# Mutating a minibinder against head decoration protein D

A phenylalanine sits on a strand of head decoration protein D, from an unclassified Caudoviricetes phage, amid hydrophobic side chains and largely polar loops. Our 64-residue minibinder meets this surface with a helix, a strand and the loop between them.

Target sequence: MPLLVKQSLRSSEPKALTFVDLDGSTDSFPYSAAQRAFLILQNSSGSPVTITLLGDEATAVNRQGITSIDVSAGKSVTVPANGSQVVDLINAGAYLTDANGMPDITGATSVISAALVTA

Starting binder: GRRYRLRFDKKKHELSLEDLDTGEILMLPNLPLKPKVKIKEENMRLLASAFVPDDGIEVVIVDN

Predicted starting complex, target first:
Amino acid sequence: MPLLVKQSLRSSEPKALTFVDLDGSTDSFPYSAAQRAFLILQNSSGSPVTITLLGDEATAVNRQGITSIDVSAGKSVTVPANGSQVVDLINAGAYLTDANGMPDITGATSVISAALVTA
Amino acid sequence: GRRYRLRFDKKKHELSLEDLDTGEILMLPNLPLKPKVKIKEENMRLLASAFVPDDGIEVVIVDN
Repeated sequence: MPLLVKQSLRSSEPKALTFVDLDGSTDSFPYSAAQRAFLILQNSSGSPVTITLLGDEATAVNRQGITSIDVSAGKSVTVPANGSQVVDLINAGAYLTDANGMPDITGATSVISAALVTA
Repeated sequence: GRRYRLRFDKKKHELSLEDLDTGEILMLPNLPLKPKVKIKEENMRLLASAFVPDDGIEVVIVDN
């Protein structure tokens, strides 16, 4: 059950970012709107992979006559085949509301590895 | 300095931020991408935006 840990981009420690292979069902990471953070994802497979970020208290904002983002389904992120993706978590905050501050990552397999970085 | 260069050496995994006005270089944690894994310039620029405004960043990716 991978729990990602925060790694500072501004620190000489760690010397190298650590990427953790995701297992696809119980992956989670600490999230706070007060801290600028990014999720860096690598896909070592030959197929694109789409993962979902979701906090357990993310709720849809349904307003009559106004198109809104349905955050209860989570934030979809596609990582290209043999490629990477960077998610600026400040832009995903509405999807990441969570009772324990530990939103989930779903849809991954071990071909996806992740590093959670703070700035 | 108003201009910065984010340099990523993919073979060495080295990531650095240079202030182009002062010449000061800040070494950031290495970014150990697997050999076949590519990173787009836009994603490097996004990471650099945590340090400086986007419009002042030049990105250089060294792919040996």

All structures and outcomes here are computed, with a model's assessment of the interface, not an experiment, deciding each verdict. Mutations are always in the binder, and each mutant is compared with its parent, the best design so far.

## I39Q

Loop residue I39 only grazes target S84. Does I39Q make the binder less effective?

Prediction: Yes, far less effective. The model cannot place the mutant reliably. So slight a contact doesn't explain the loss; perhaps isoleucine supports the binder's own loop.

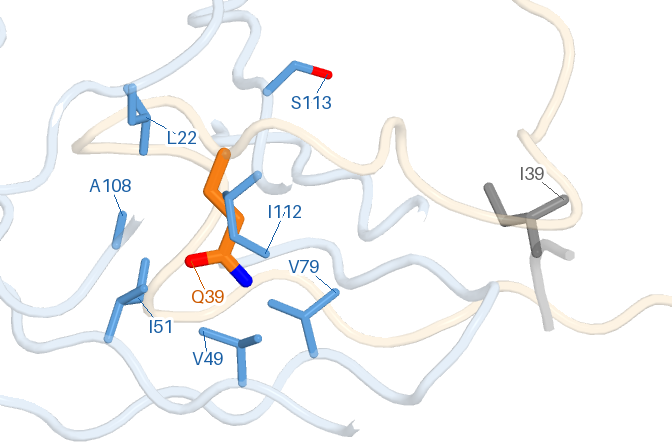
I39Q on the parent's pose, with the old side chain gray, the new one orange, and target residues including V79, I112 and S113 blue. Only one of the repeated predictions is pictured each time, with dashes for its possible hydrogen bonds; a bond that most other predictions lack is treated as absent in the text.

## V37Y+N43Y+L46M

Loop residue V37 touches target Q42 and G83. In the helix, N43 hydrogen-bonds to target Q85, and L46 rests on target F38, V86 and D88. Is modelled binding worse or better with V37Y+N43Y+L46M?

Prediction: Much worse. No dependable complex emerges. Two bulky tyrosines may crowd the interface, though no single mutation can be blamed.

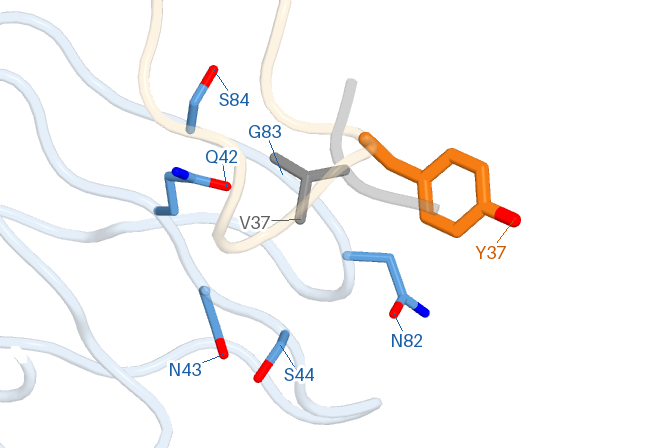
V37Y on the parent's pose, near target Q42, S44 and G83.

## P29V

P29, in the binder's third strand, lies against target L9 and L17. Is P29V positive, negative or null for predicted affinity?

Prediction: Positive, most likely, and this mutant becomes the parent. Valine keeps both contacts. Binder L28 gains a backbone hydrogen bond with target S11, and binder I25 and M27 reach target S12 and L9, respectively, although L31 leaves target F19 and I40. Proline lacks a backbone NH and fits poorly in strands, so valine probably helps this segment lie along the target.

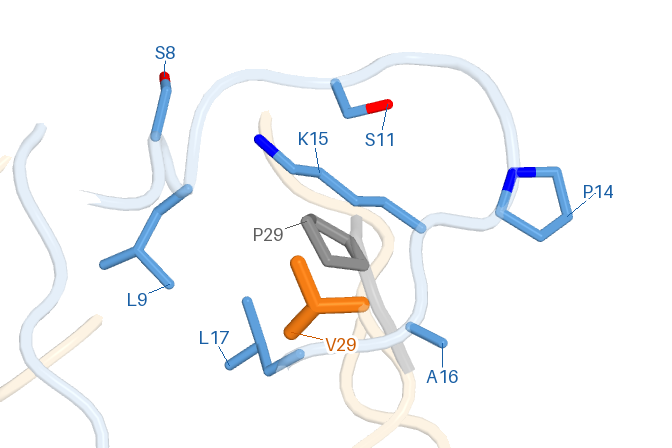
P29V beside target L9, S11 and L17.

## V29R+L31V+L47K

Strand residues V29 and L31 both touch target L17, while helix residue L47 nestles among target L9, F38, I40 and V86. Does V29R+L31V+L47K leave binding unchanged?

Prediction: No, computed binding drops sharply, and the binder's position becomes uncertain. Putting two positive charges against hydrophobic surface is a plausible cause.

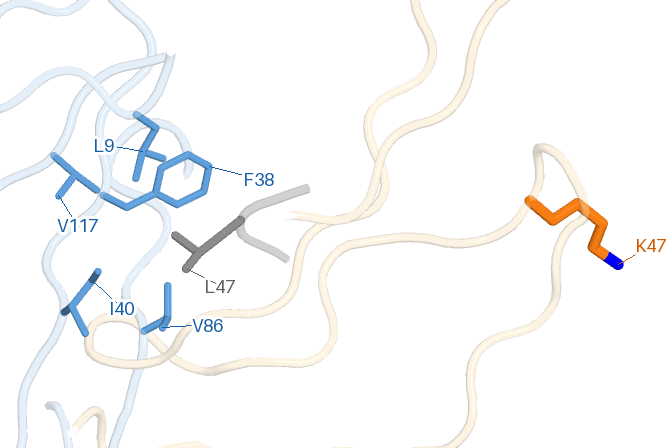
L47K on the parent's pose, among target L9, F38, I40 and V86.

## K34S+V37T+L47M

Loop residue K34 forms a salt bridge with target D21, V37 touches target S44 and G83, and L47 fills the hydrophobic patch. Does K34S+V37T+L47M bring stronger predicted binding than the parent's?

Prediction: No, it weakens greatly. The binder shifts, S34 and T37 hold no lasting contacts, and M47 keeps only target F38. The loop has probably lost its anchors, though the methionine may contribute.

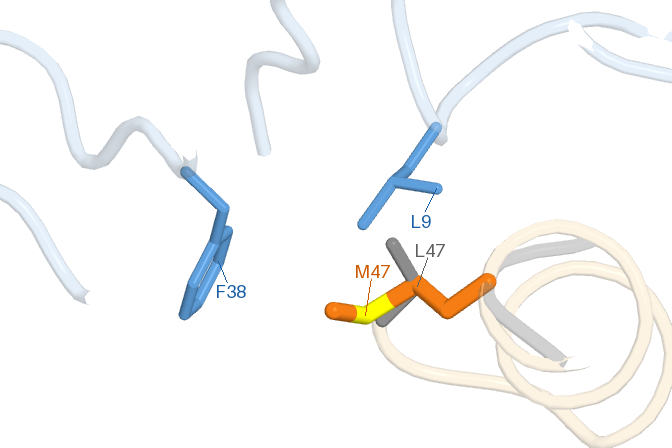
L47M near target L9 and F38, with the parent laid onto the mutant's pose.

## K34A

Besides pairing with target D21, K34 leans on target S44 and hydrogen-bonds through its backbone to target Q42. Plainly, does K34A help or harm modelled binding?

Prediction: It harms, badly. The model finds no convincing placement. With this position changed alone, the likely explanation is that the loop needs lysine's charge and reach.

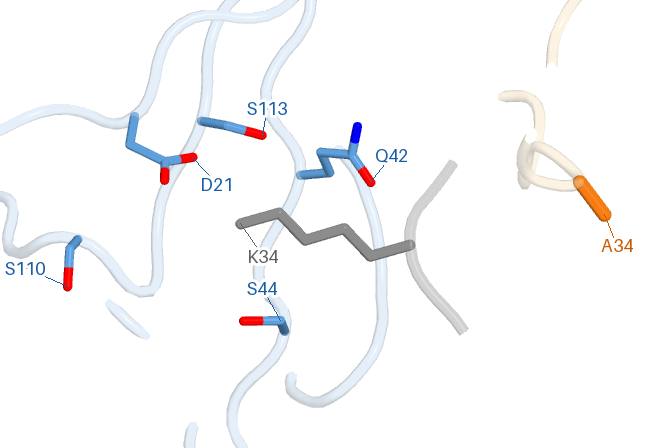
K34A on the parent's pose, near target D21, Q42 and S44.

## K38T+N43Q+A50K

The backbone of loop residue K38 pairs with target N82 and S84. In the helix, N43 bonds to target Q85, and A50 sits against target R36 and F38. Does K38T+N43Q+A50K make the binder less effective?

Prediction: Yes, by a wide margin. T38 keeps the backbone bonds, Q43 adds a bond to target S84, and K50 reaches target A119, but binder S49 loses its hydrogen bond to target R36. Lysine beside that arginine may be repulsive, though the contacts hardly explain so large a loss.

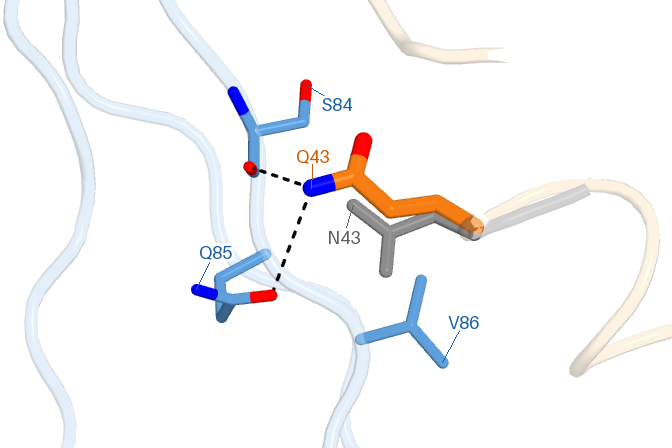
N43Q beside target S84, Q85 and V86.

## E14D+L28I+L46F

E14, in the second strand, brushes target P14. L28 pairs its backbone with target S11 and K15 and lies along the residues between them, while L46 covers target F38, V86 and D88. Is computed binding worse or better with E14D+L28I+L46F?

Prediction: Far worse, with no trustworthy arrangement of the chains. A rigid ring may not fit at binder position 46, but the other mutations could also matter.

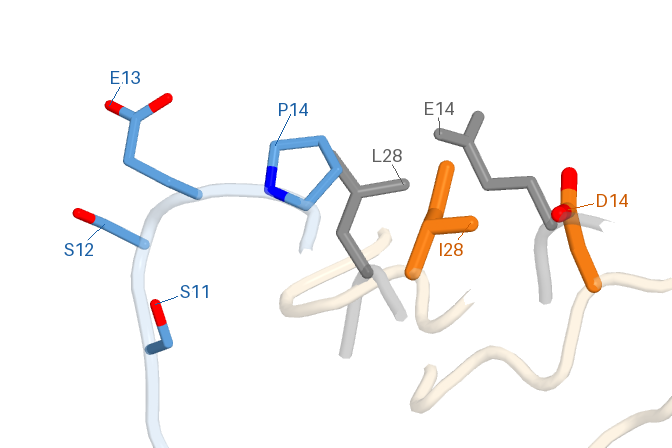
L28I and E14D near target S11, S12, E13 and P14.

## I39V

I39 still makes only glancing contact with target S84, and valine is one carbon smaller. Is I39V positive, negative or null for expected affinity?

Prediction: Strongly negative, most likely. The binder no longer docks convincingly. Target contacts again offer little explanation, but this and I39Q together suggest a need for hydrophobic bulk.

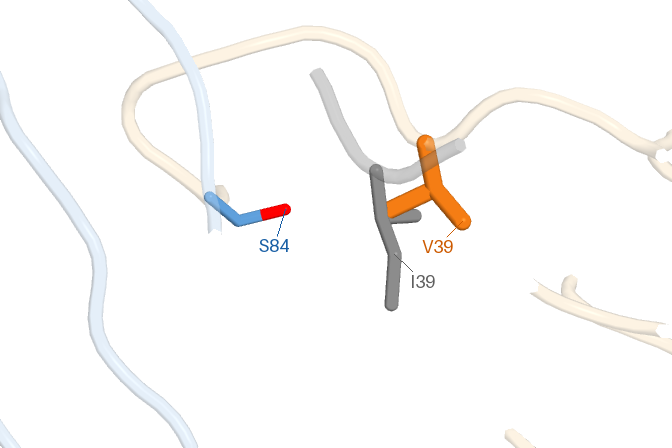
I39V on the parent's pose, beside target S84.

## L31Y+P32S+V37N

L31 touches target L17, loop residue P32 rests on target L17 and F19, and V37 meets target S44 and G83. Does L31Y+P32S+V37N leave binding unchanged?

Prediction: No, modelled binding goes down. Y31 reaches target F19 and I40, and N37 hydrogen-bonds to target Q42 and G83. However, S32 gives up proline's hydrophobic contacts, and K38 loses its backbone bonds to target N82 and S84. Those losses apparently outweigh the gains.

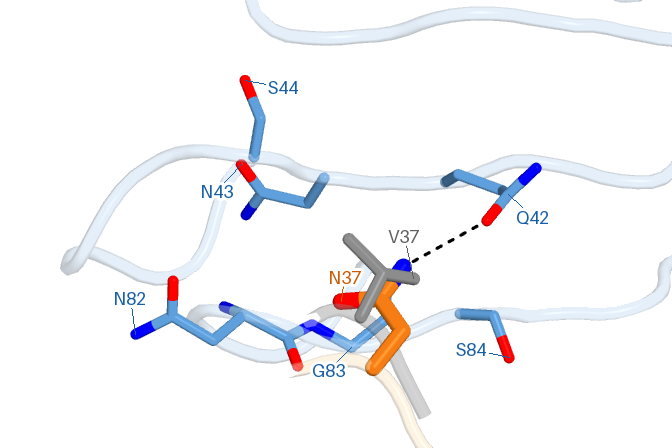
V37N among target Q42, N82, G83 and S84.

## N30I

Strand residue N30 pairs its backbone with target K15 and L17 and touches target A16. Does N30I strengthen binding?

Prediction: No, computed binding roughly matches that of the parent, which stays. Isoleucine keeps the pairing and adds contact with target P14. This position seems to work mainly through its backbone.

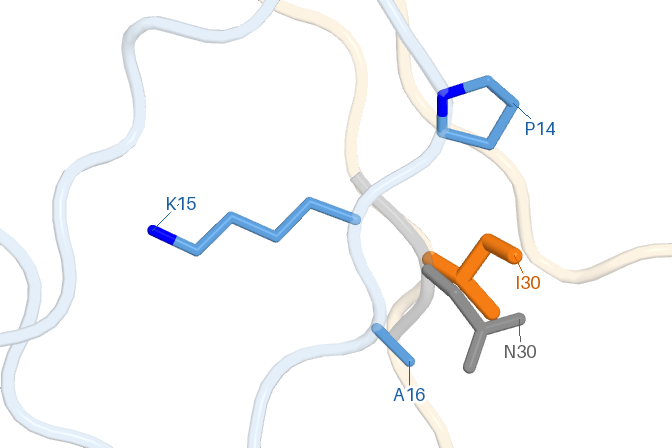
N30I beside target P14, K15 and A16.

## P53E

P53 lies in the loop after the helix, with no persistent target contact. Does P53E help or harm predicted binding?

Prediction: It harms, severely, leaving the complex ill-defined. Contacts don't account for this; proline's rigidity may hold the binder's own shape.

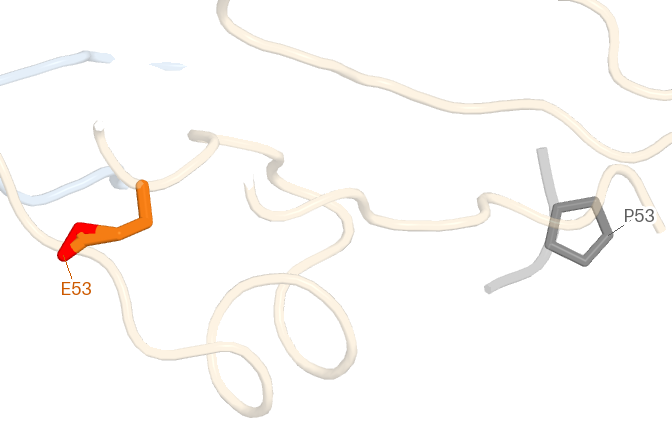
P53E on the parent's pose, with no target residue close enough to draw.

## L28Q+V29D+L46N

L28 lines the target loop around P14, V29 touches target L9 and L17, and L46 covers target F38 and V86. Does L28Q+V29D+L46N make the binder less effective?

Prediction: Yes, much less. The model cannot settle on a binding mode. Polar replacements probably strip hydrophobic contact from strand and helix at once.

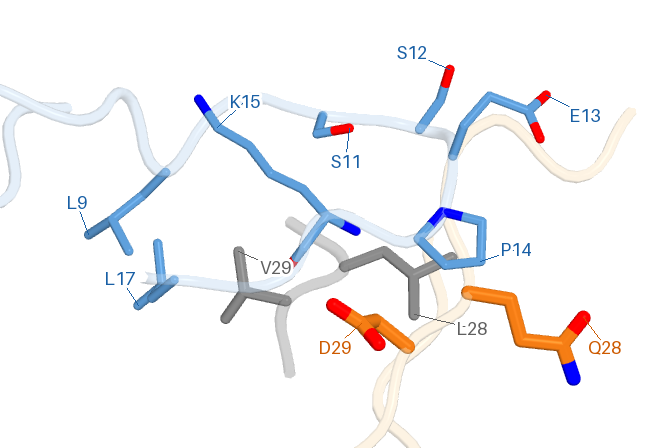
L28Q and V29D on the parent's pose, near target L9, P14 and L17.

## L28E+L31W+F51M

L28 lies against target S12, E13 and P14, and L31 against target L17. Helix residue F51 meets target L9, R10 and A119. Is expected binding worse or better with L28E+L31W+F51M?

Prediction: Much worse, and no reliable placement remains. Glutamate might repel target E13, tryptophan might be too large, or the ring of F51 might be needed.

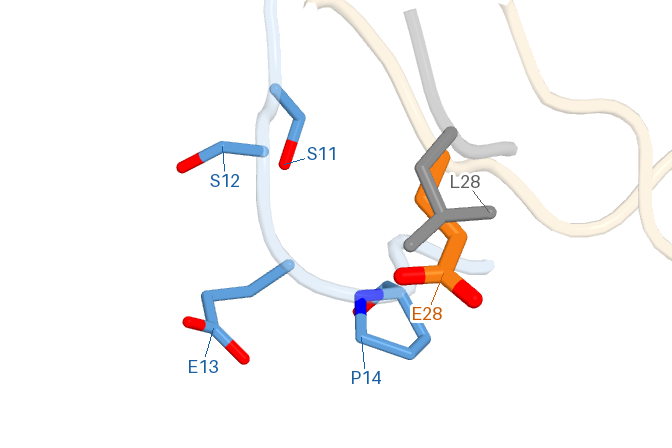
L28E on the parent's pose, beside target S11, S12, E13 and P14.

## L28H+N30I+I39F

L28 pairs its backbone with target S11 and K15, N30 does so with target K15 and L17, and I39 skims target S84. Does L28H+N30I+I39F bring stronger binding than the parent's?

Prediction: Yes, stronger binding is expected, and all three mutations pass into the new parent. H28 pairs with target L9 and K15, I30 adds target P14, and F39 lightly touches target S84 and V86. Binder L31 moves from target L17 back to F19 and I40. N30I alone makes little difference, so the gain may come from H28, F39 or the combination.

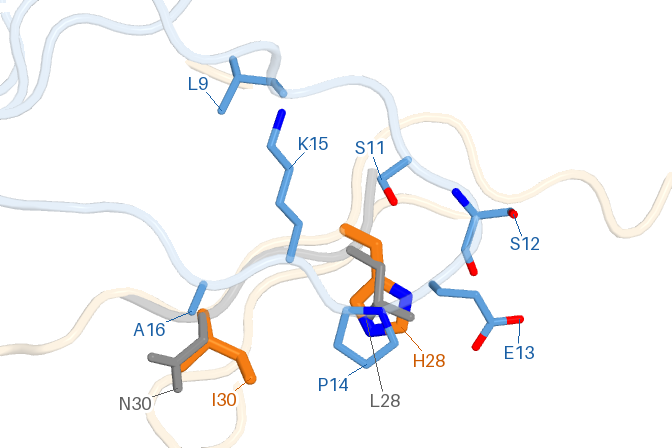
L28H and N30I along target L9, E13, P14, K15 and A16.

## V37N

In this parent, V37 rests on target G83. Does V37N help or harm computed binding?

Prediction: It harms, greatly. Asparagine finds no stable partner, the binder shifts, and L31 loses target F19 and I40. A compact nonpolar side chain probably suits the flat surface at glycine better than an amide does.

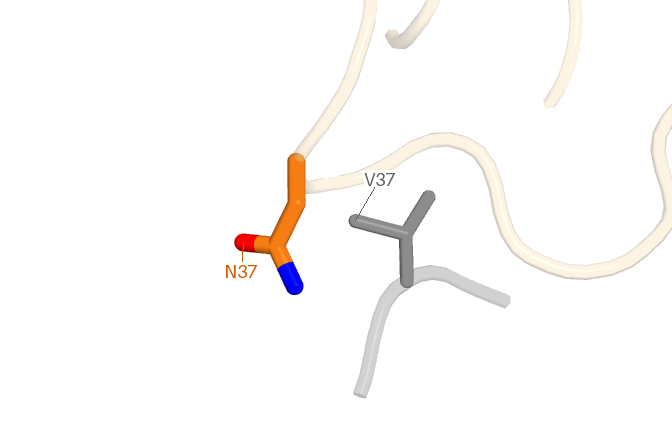
V37N with the parent laid onto the mutant's pose and no target residue close enough to draw.

## D63N

D63, near the binder's C-terminus, has no regular contact with the target. Is D63N positive, negative or null for predicted affinity?

Prediction: Null, most likely, so the parent stays. N63 remains outside the interface, which probably explains why its charge matters little, although binder F39 settles against target V86.

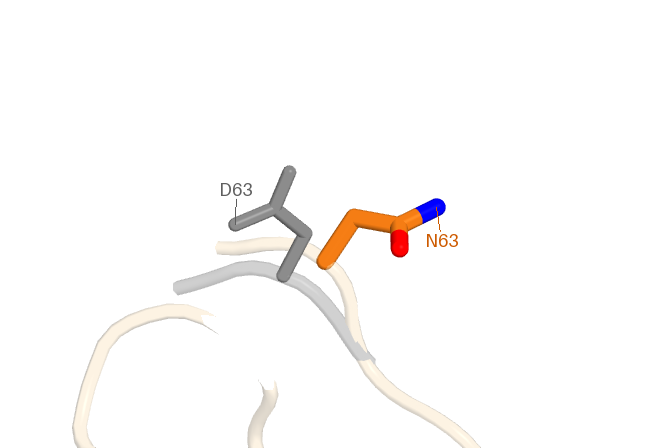
D63N, with no target residue near enough to show.

## F8Y+P32K+K36G

F8, in the first strand, makes no lasting target contact. In the loop, P32 covers target L17 and F19, and K36 grazes target N82. Does F8Y+P32K+K36G leave binding unchanged?

Prediction: No, modelled binding falls steeply. K32 only brushes target Q42, and the binder moves so that its own L17 and M27 meet target F38. Losing proline and adding glycine may loosen the loop, though neither is tested alone.

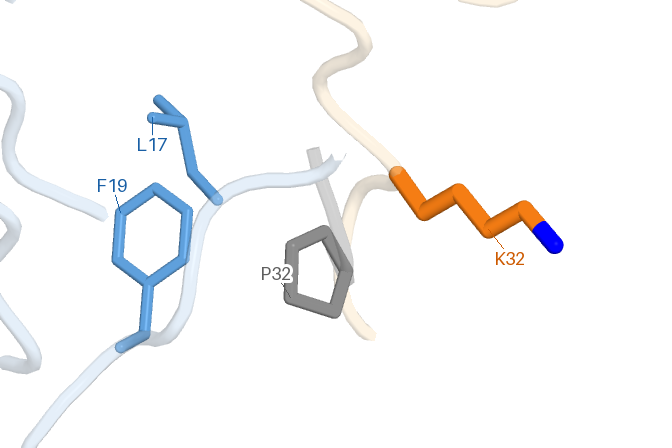
P32K near target L17 and F19.

## L28H+P29V+N30I+I39F

The best design overall carries these four mutations and is predicted to bind far better than the start, with a confidently modelled interface.

Final binder: GRRYRLRFDKKKHELSLEDLDTGEILMHVILPLKPKVKFKEENMRLLASAFVPDDGIEVVIVDN

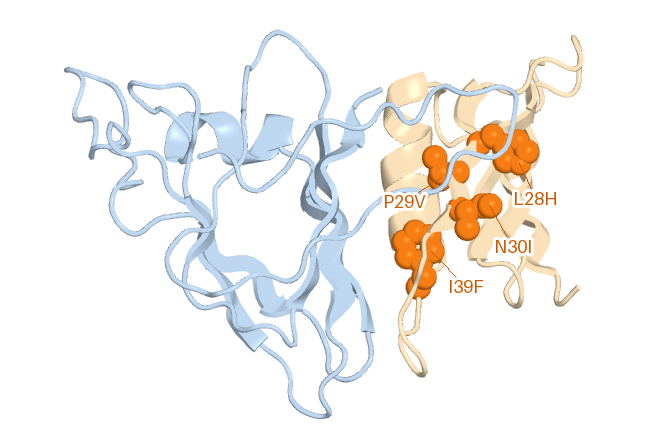
The final complex, with the target pale blue, the binder pale orange, and the side chains from L28H, P29V, N30I and I39F as orange spheres.

## What this target wants from a binder

The predictions favor a binder strand whose backbone pairs with target L9, K15 and L17 through positions 28 and 30. Valine beats proline at 29, while 30 accepts asparagine or isoleucine. Next along, nonpolar L31 and P32 cover target L17, F19 and I40.

In the binder's loop, they favor lysine at 34 opposite target D21, valine at 37 against target G83, and backbone bonds from 38 to target N82 and S84. Position 39 appears to need a large hydrophobic residue.

On the helix, the favored designs keep L46, L47, A50 and F51 over the patch around target F38, with N43 and S49 hydrogen-bonding at its edges. This evidence is less direct, because every helix mutation comes with others.

The predictions argue against charges on the hydrophobic patch, polar replacements at binder positions 37 and 39, and shortening K34. They also favor keeping binder P53, a reminder that a residue can matter without holding on to the target.